Tuning a minibinder against a Hungatella CheW-like domain

The starting design was a 63-residue minibinder that rested a long loop and two helices against a CheW-like domain-containing protein from Hungatella. Every structure and binding effect described here was predicted by computation, not measured.

Target sequence, possibly one domain of the full protein: MNDLDQAKEKEGGEELEFLCVRMTDAVYGFELPHIREIIWDSRITPVPCVPDYYEGLCNWKGTIITAASLSRMTGTKESGYGDQPVVIITETGALQCGFLVREEPEILRVPADARLTGDTPDRIGEILKIKGAYAWENEVIYVIDAEETLKCMVVFD

Starting binder: SRSPRRVIRMYPRYSSDVEEAAEEIKDGLIEYGEKNGDEDLLENVDEYYEELLEALEELMEEQ

Predicted complex (target, then binder):
Amino acid sequence: MNDLDQAKEKEGGEELEFLCVRMTDAVYGFELPHIREIIWDSRITPVPCVPDYYEGLCNWKGTIITAASLSRMTGTKESGYGDQPVVIITETGALQCGFLVREEPEILRVPADARLTGDTPDRIGEILKIKGAYAWENEVIYVIDAEETLKCMVVFD
Amino acid sequence: SRSPRRVIRMYPRYSSDVEEAAEEIKDGLIEYGEKNGDEDLLENVDEYYEELLEALEELMEEQ
């Protein structure tokens, strides 16, 4: 009786943490190991004639990196009326990108067994790669695949 | 083939040397303009380079 119930819960009770930004269509979450810094009041120098999700260039620790708009990548607007631009510095391997959002991100804790197994997209919009989705309260959290997204953003020869 | 990359986009990381970064961005914009037939970009890229250089100098001097 006690051994059978415990064997059925091999992955139950585990919780995951994501740095999340709410959009009008869904919540988008970053995996914490890829987050390096959240920067307030970062200056963005625009670059012309790039895909519309590129906001421009910003300075992170003396390195010029790209900054990209999460709302333009998803084709949606942020849920709140925040107007304080924030840059979420992500890094995977040797690649870095600043994701610009206009609503304060927050860490959400999500049960691992809340993962959706149905028709979860593997991409939102042109460039944003998704590695999974979780039901969280009355919303859906799309987990951004930062590694694949940054690889797709790198210009190749 | 299923090539999702129709546009040469900015590199995620550039040099901390402002002139080198501006030149890399200029070269990328030229390649992008030629690949996409954007003659307005190509005609204005040198002016953009000078504006970019000034902007990057300010960006790197921020304390």

In the binder's loop, Pro12 and Tyr14 made backbone-to-backbone hydrogen bonds with target Thr66 and Ile64, respectively. On its second helix, Leu56, Leu59 and Met60 covered a patch including target Cys58, Asn59 and Ile64, while binder Glu58 and Glu62 formed salt bridges with target Arg43.

Step 1 combined S3P, Y11F and L29Y and was predicted to strengthen binding. On the first helix, Leu29 had only grazed target Pro48, whereas Tyr29 hydrogen-bonded to that residue's backbone and lay against target Cys49. The binder shifted: its Tyr32 left Cys49, its Arg6 and Ile8 engaged that residue, and its Arg5 formed a salt bridge with target Asp52. Positions 3 and 11 gained nothing, so tyrosine's reach and hydroxyl were the likeliest cause, though untested alone. This design became the current lead, the base for further substitutions.

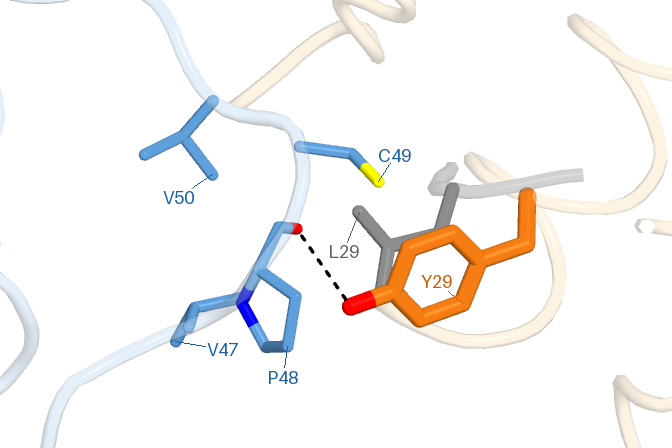
L29Y, with the old side chain in gray, the new one in orange, and target Val47, Pro48, Cys49 and Val50 in blue. These views use one predicted model apiece and draw its polar contacts as dashes; the text follows the consensus of the predictions, so the two can differ.

Step 2, G28L, left predicted binding about the same. Neither residue made steady contact with the target from this first-helix position, so the added hydrophobic bulk apparently had nothing to cover. Gly28 stayed.

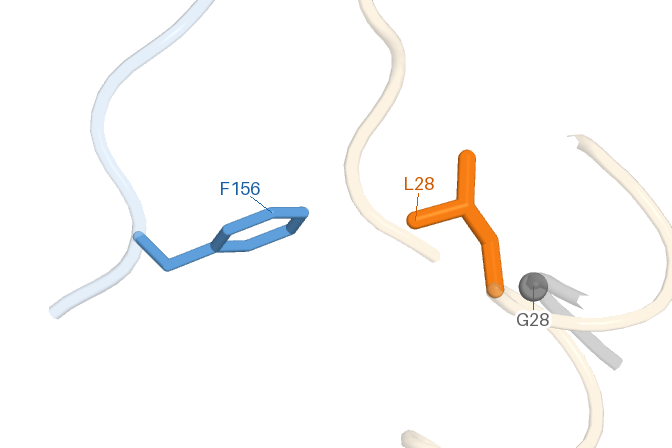
G28L, shown with target Phe156.

In step 3, M60Q was predicted to weaken binding. Met60 had rested on target Asn59, Gly62 and Ile64, but glutamine only brushed the first two. Although similar in length, its polar amide probably suited the surface around Ile64 less well. Methionine was retained.

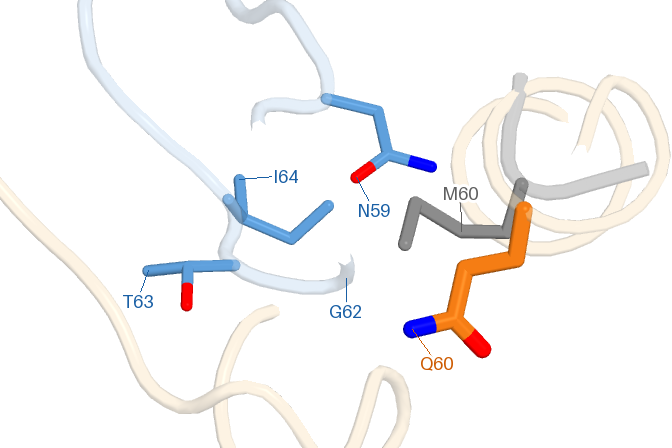
M60Q beside target Asn59, Gly62, Thr63 and Ile64.

Step 4 paired R6K with I8M, with no appreciable change in predicted binding. Both loop positions let go of target Cys49, ending Ile8's backbone hydrogen bond, and the binder's Arg5 lost its salt bridge. Met8 settled on target Pro51 and binder Leu56 reached target Leu57, which may have compensated. Neither substitution was kept.

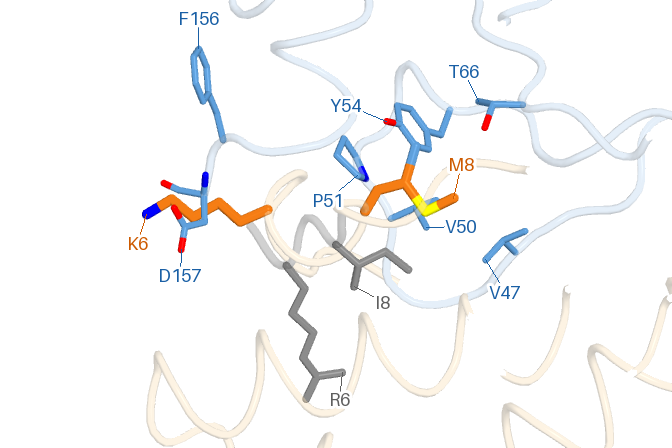
R6K and I8M near target Val50, Pro51, Phe156 and Asp157, with the old binder overlaid on the new pose.

Step 5, L59H, was predicted to weaken binding greatly and was discarded. Leu59 had nestled among target Arg43, Leu57, Cys58 and Asn59, with a backbone hydrogen bond to Asn59. Histidine kept only Arg43 and added a hydrogen bond to target Thr45. The flat, polar ring seemed a poor replacement for a branched hydrocarbon, even with that new bond.

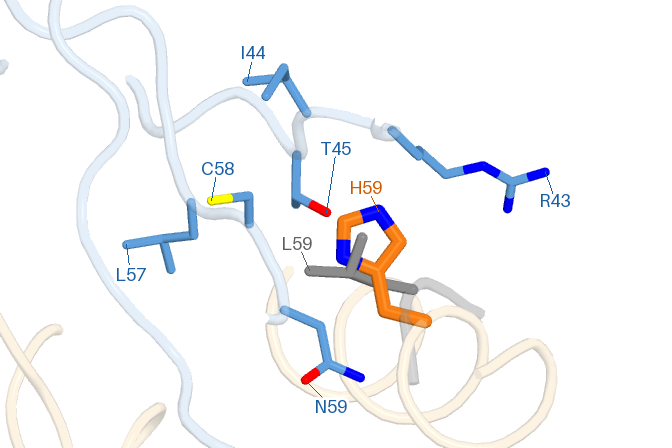
L59H among target Arg43, Thr45, Leu57, Cys58 and Asn59.

For step 6, Q63E, the prediction was essentially unchanged binding. The binder's terminal glutamine had only skimmed target Asn59 and Gly62, and glutamate made no steady contact, so there was probably little to lose here. The current lead stood.

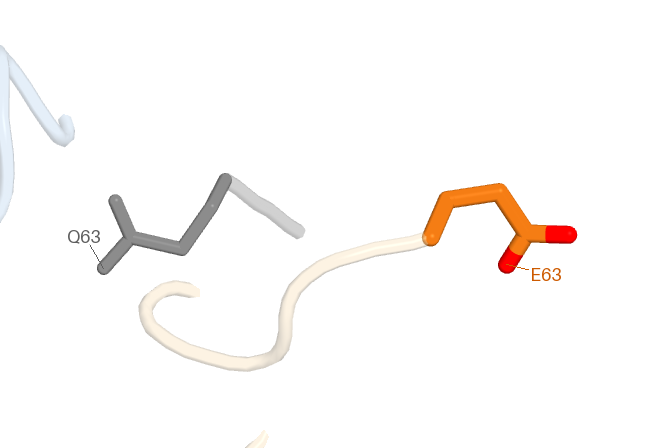
Q63E with the old binder overlaid on the new pose and no target residue near enough to draw.

Step 7 introduced P12W and Y14L, which together were predicted to weaken binding. The loop lost its backbone hydrogen bonds to target Thr66 and Ile64. Trp12 only brushed target Ala94, Leu95 and Gln96, while Leu14 still touched Ile64 but missed target Leu57. A bulky tryptophan could have displaced the loop, or the smaller leucine could have anchored it less well. Both were dropped.

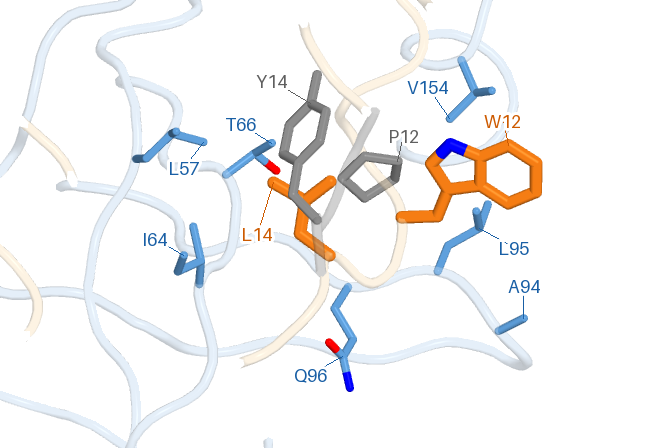
P12W and Y14L with target Leu57, Ile64, Thr66, Ala94, Leu95 and Gln96.

Weaker binding was predicted for step 8, V7W with Q63S. In the loop, Trp7 extended valine's contact with target Pro51 to Cys49 and Val50, and Ser63 hydrogen-bonded to target Asn59. The binder's Arg5 lost its salt bridge, but step 4 had tolerated that, so the contacts did not fully explain the result. The pair was set aside.

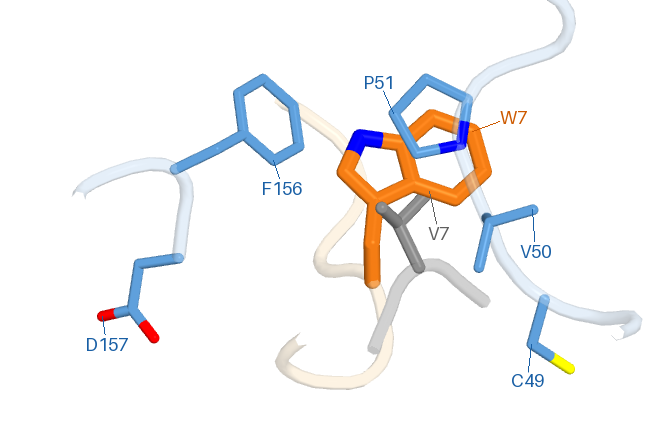
V7W near target Cys49, Val50, Pro51, Phe156 and Asp157.

Step 9, S16K with L59H, was predicted to weaken binding sharply and was not kept. Lys16, like the loop serine it replaced, stayed at the fringe of the interface. His59 touched target Arg43 and Asn59 but again missed Leu57 and Cys58. Given step 5, histidine was probably enough to account for the loss.

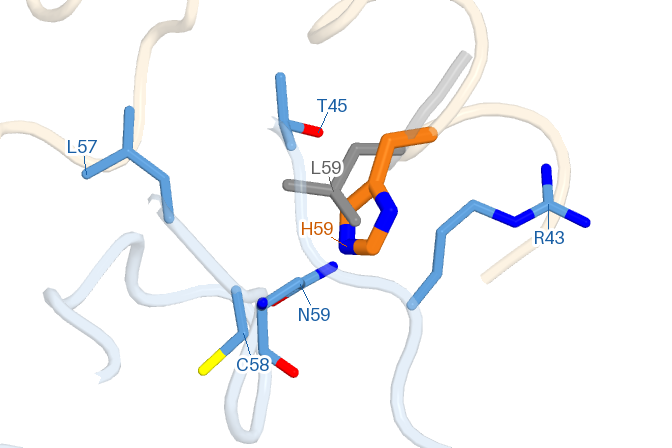
L59H with target Arg43, Thr45, Leu57, Cys58 and Asn59.

In step 10, R6W, Y14F and L56E were together predicted to weaken binding. Position 6 traded target Cys49 for Phe156, Phe14 lost target Leu57, and Glu56 put a charge against the target's hydrophobic Leu57 and Ile64. The binder moved, and its loop lost backbone pairing with target Cys49, Ile64 and Thr66. Burying a carboxylate is usually costly, but no single substitution could be blamed, and none was carried forward.

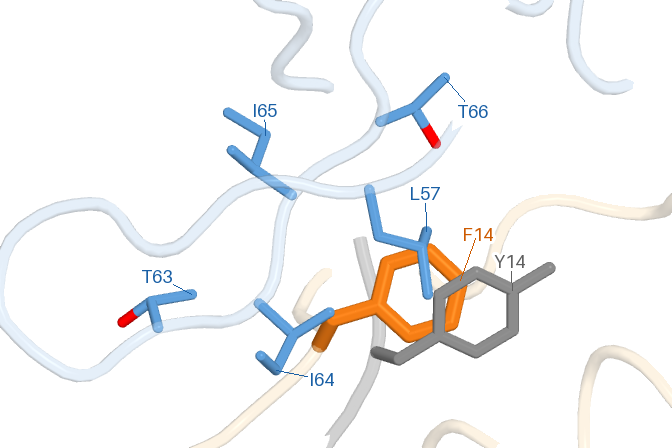
Y14F beside target Leu57, Thr63, Ile64, Ile65 and Thr66.

Step 11, R6Y with I8D, made little difference to predicted binding. Tyr6 lay on target Val50, Asp8 gave up isoleucine's hold on target Cys49 and Val50, and binder Arg5 lost its salt bridge. New contacts from binder Leu41 and Leu56 may have offset this. As in step 4, this part of the loop seemed able to rearrange. The current lead was unchanged.

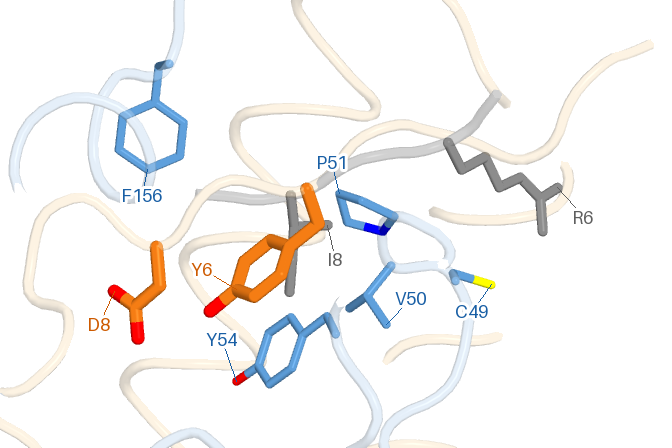
R6Y and I8D near target Cys49, Val50, Pro51 and Phe156, with the old binder overlaid on the new pose.

Step 12 tried R5I alone and was predicted to weaken binding. The salt bridge to target Asp52 disappeared, and the shorter, uncharged isoleucine found no steady partner. Unlike in steps 4 and 11, no new contacts appeared, suggesting that the bridge mattered when nothing made up for it. Arg5 remained.

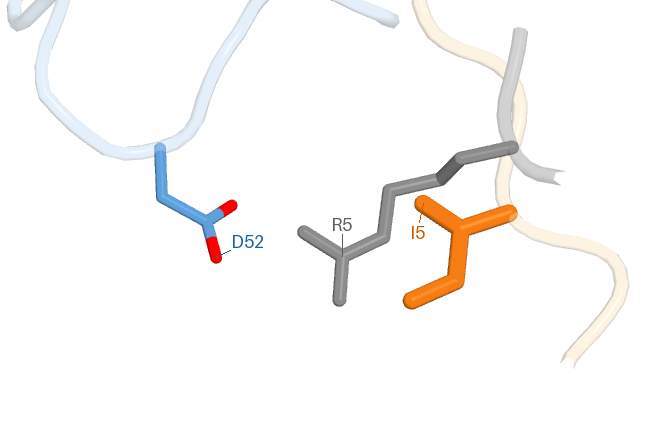
R5I and target Asp52.

Step 13, P12G with A55V, was predicted to strengthen binding. Glycine gave up proline's contacts with target Gln96 and Val154 but preserved the backbone hydrogen bonding to Thr66. On the second helix, Val55 touched target Thr45 only lightly, as alanine had, while binder Leu52 and Gln63 gained contacts with target Val47 and Asn59. A more relaxed loop or a better seated helix could have been responsible. Both substitutions entered the current lead.

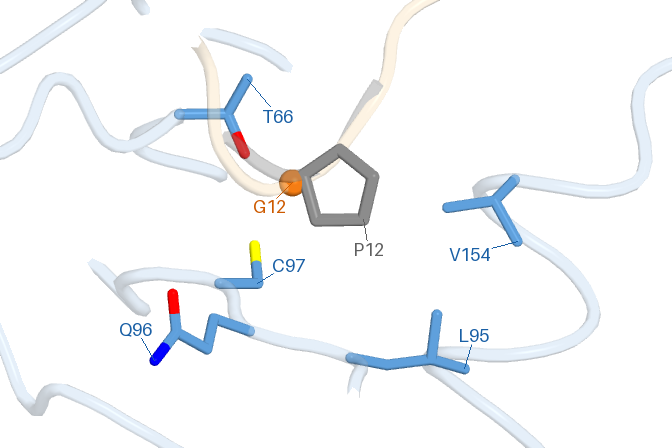
P12G with target Thr66, Leu95, Gln96, Cys97 and Val154.

Much weaker binding was predicted in step 14, which combined G12N and A21I. On the first helix, Ile21 made fuller contact with target Ile64 than alanine had, but Asn12 lost the bonding to target Thr66. The binder shifted, and its Arg5, Arg6 and Ile8 lost interactions with target Asp52 and Cys49. With step 7, this hinted at limited room at position 12, although neither step isolated it. The pair was rejected.

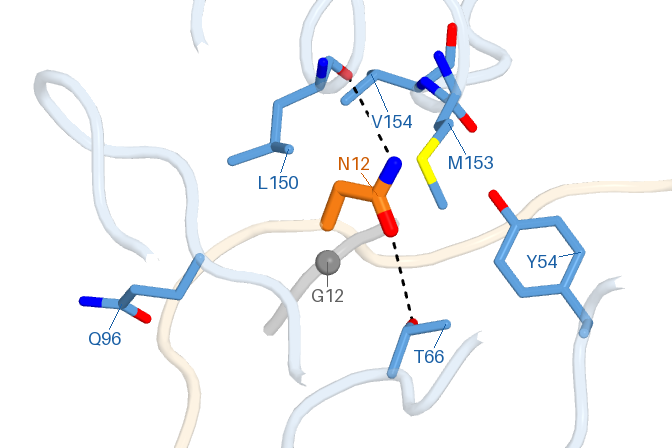
G12N among target Tyr54, Thr66, Gln96, Met153 and Val154.

Step 15, R6E with L59F, was predicted to weaken binding severely and was discarded. The binder could not be placed reliably, leaving no new contacts to interpret. Phenylalanine may have fitted poorly where Leu59 sat, but the charge reversal at position 6, previously against target Cys49, could also have contributed.

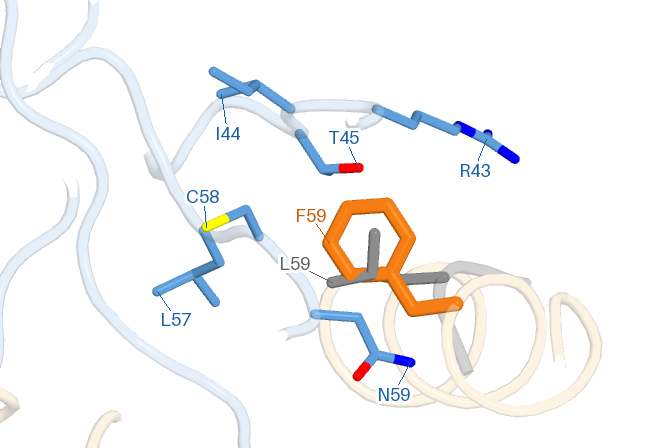
L59F with target Arg43, Thr45, Leu57, Cys58 and Asn59.

In step 16, F11R was predicted to strengthen binding. Phe11 had leaned on target Val154, whereas Arg11 lay along Val155, formed a salt bridge with Asp157 and made a backbone hydrogen bond to Thr66, in place of one from binder Gly12. Binder Met10 also paired its backbone with target Val155, and binder Glu58 formed a salt bridge with target Arg43. Arginine's long stem and charged tip plausibly suited this hydrophobic stretch ending in an acid. The substitution was kept.

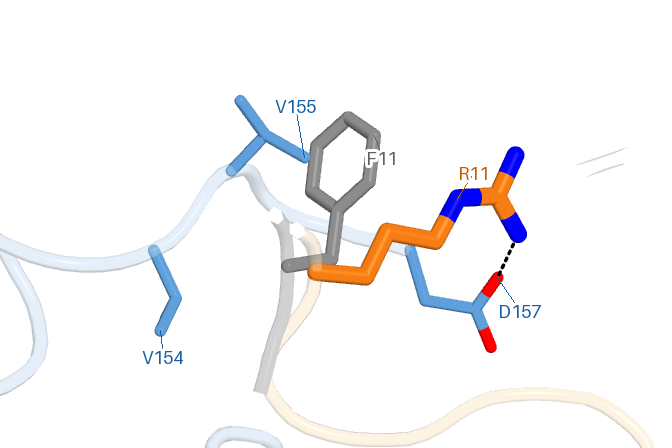
F11R beside target Val154, Val155 and Asp157.

That design was the best overall, carrying S3P, Y11R, P12G, L29Y and A55V. It was predicted to bind far more strongly than the start, with a confidently modelled interface.

Final binder: SRPPRRVIRMRGRYSSDVEEAAEEIKDGYIEYGEKNGDEDLLENVDEYYEELLEVLEELMEEQ

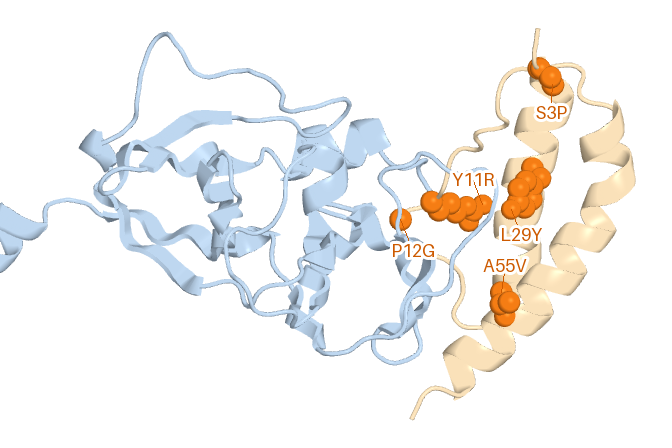
The final complex, with the target in pale blue, the binder in pale orange and side chains that differ from the start as orange spheres.

Overall, the predictions favored a binder loop whose backbone paired with target Cys49, Ile64, Thr66 and Val155. In that loop they favored glycine at 12, tyrosine at 14 over target Leu57 and Ile64, and arginines at 5 and 11 facing target Asp52 and Asp157. On the binder's helices, they favored a tyrosine at 29 reaching the backbone of target Pro48, and hydrophobic side chains at 56, 59 and 60, with the clearest evidence for Leu59 and Met60. Binder positions 6, 8, 28 and 63 tolerated some change. The predictions argued against histidine at 59, glutamine at 60 and simply removing the charge at 5. Less certainly, because these came with other substitutions, they also disfavored tryptophan at 7, larger side chains at 12, an acid at 56 and phenylalanine at 59.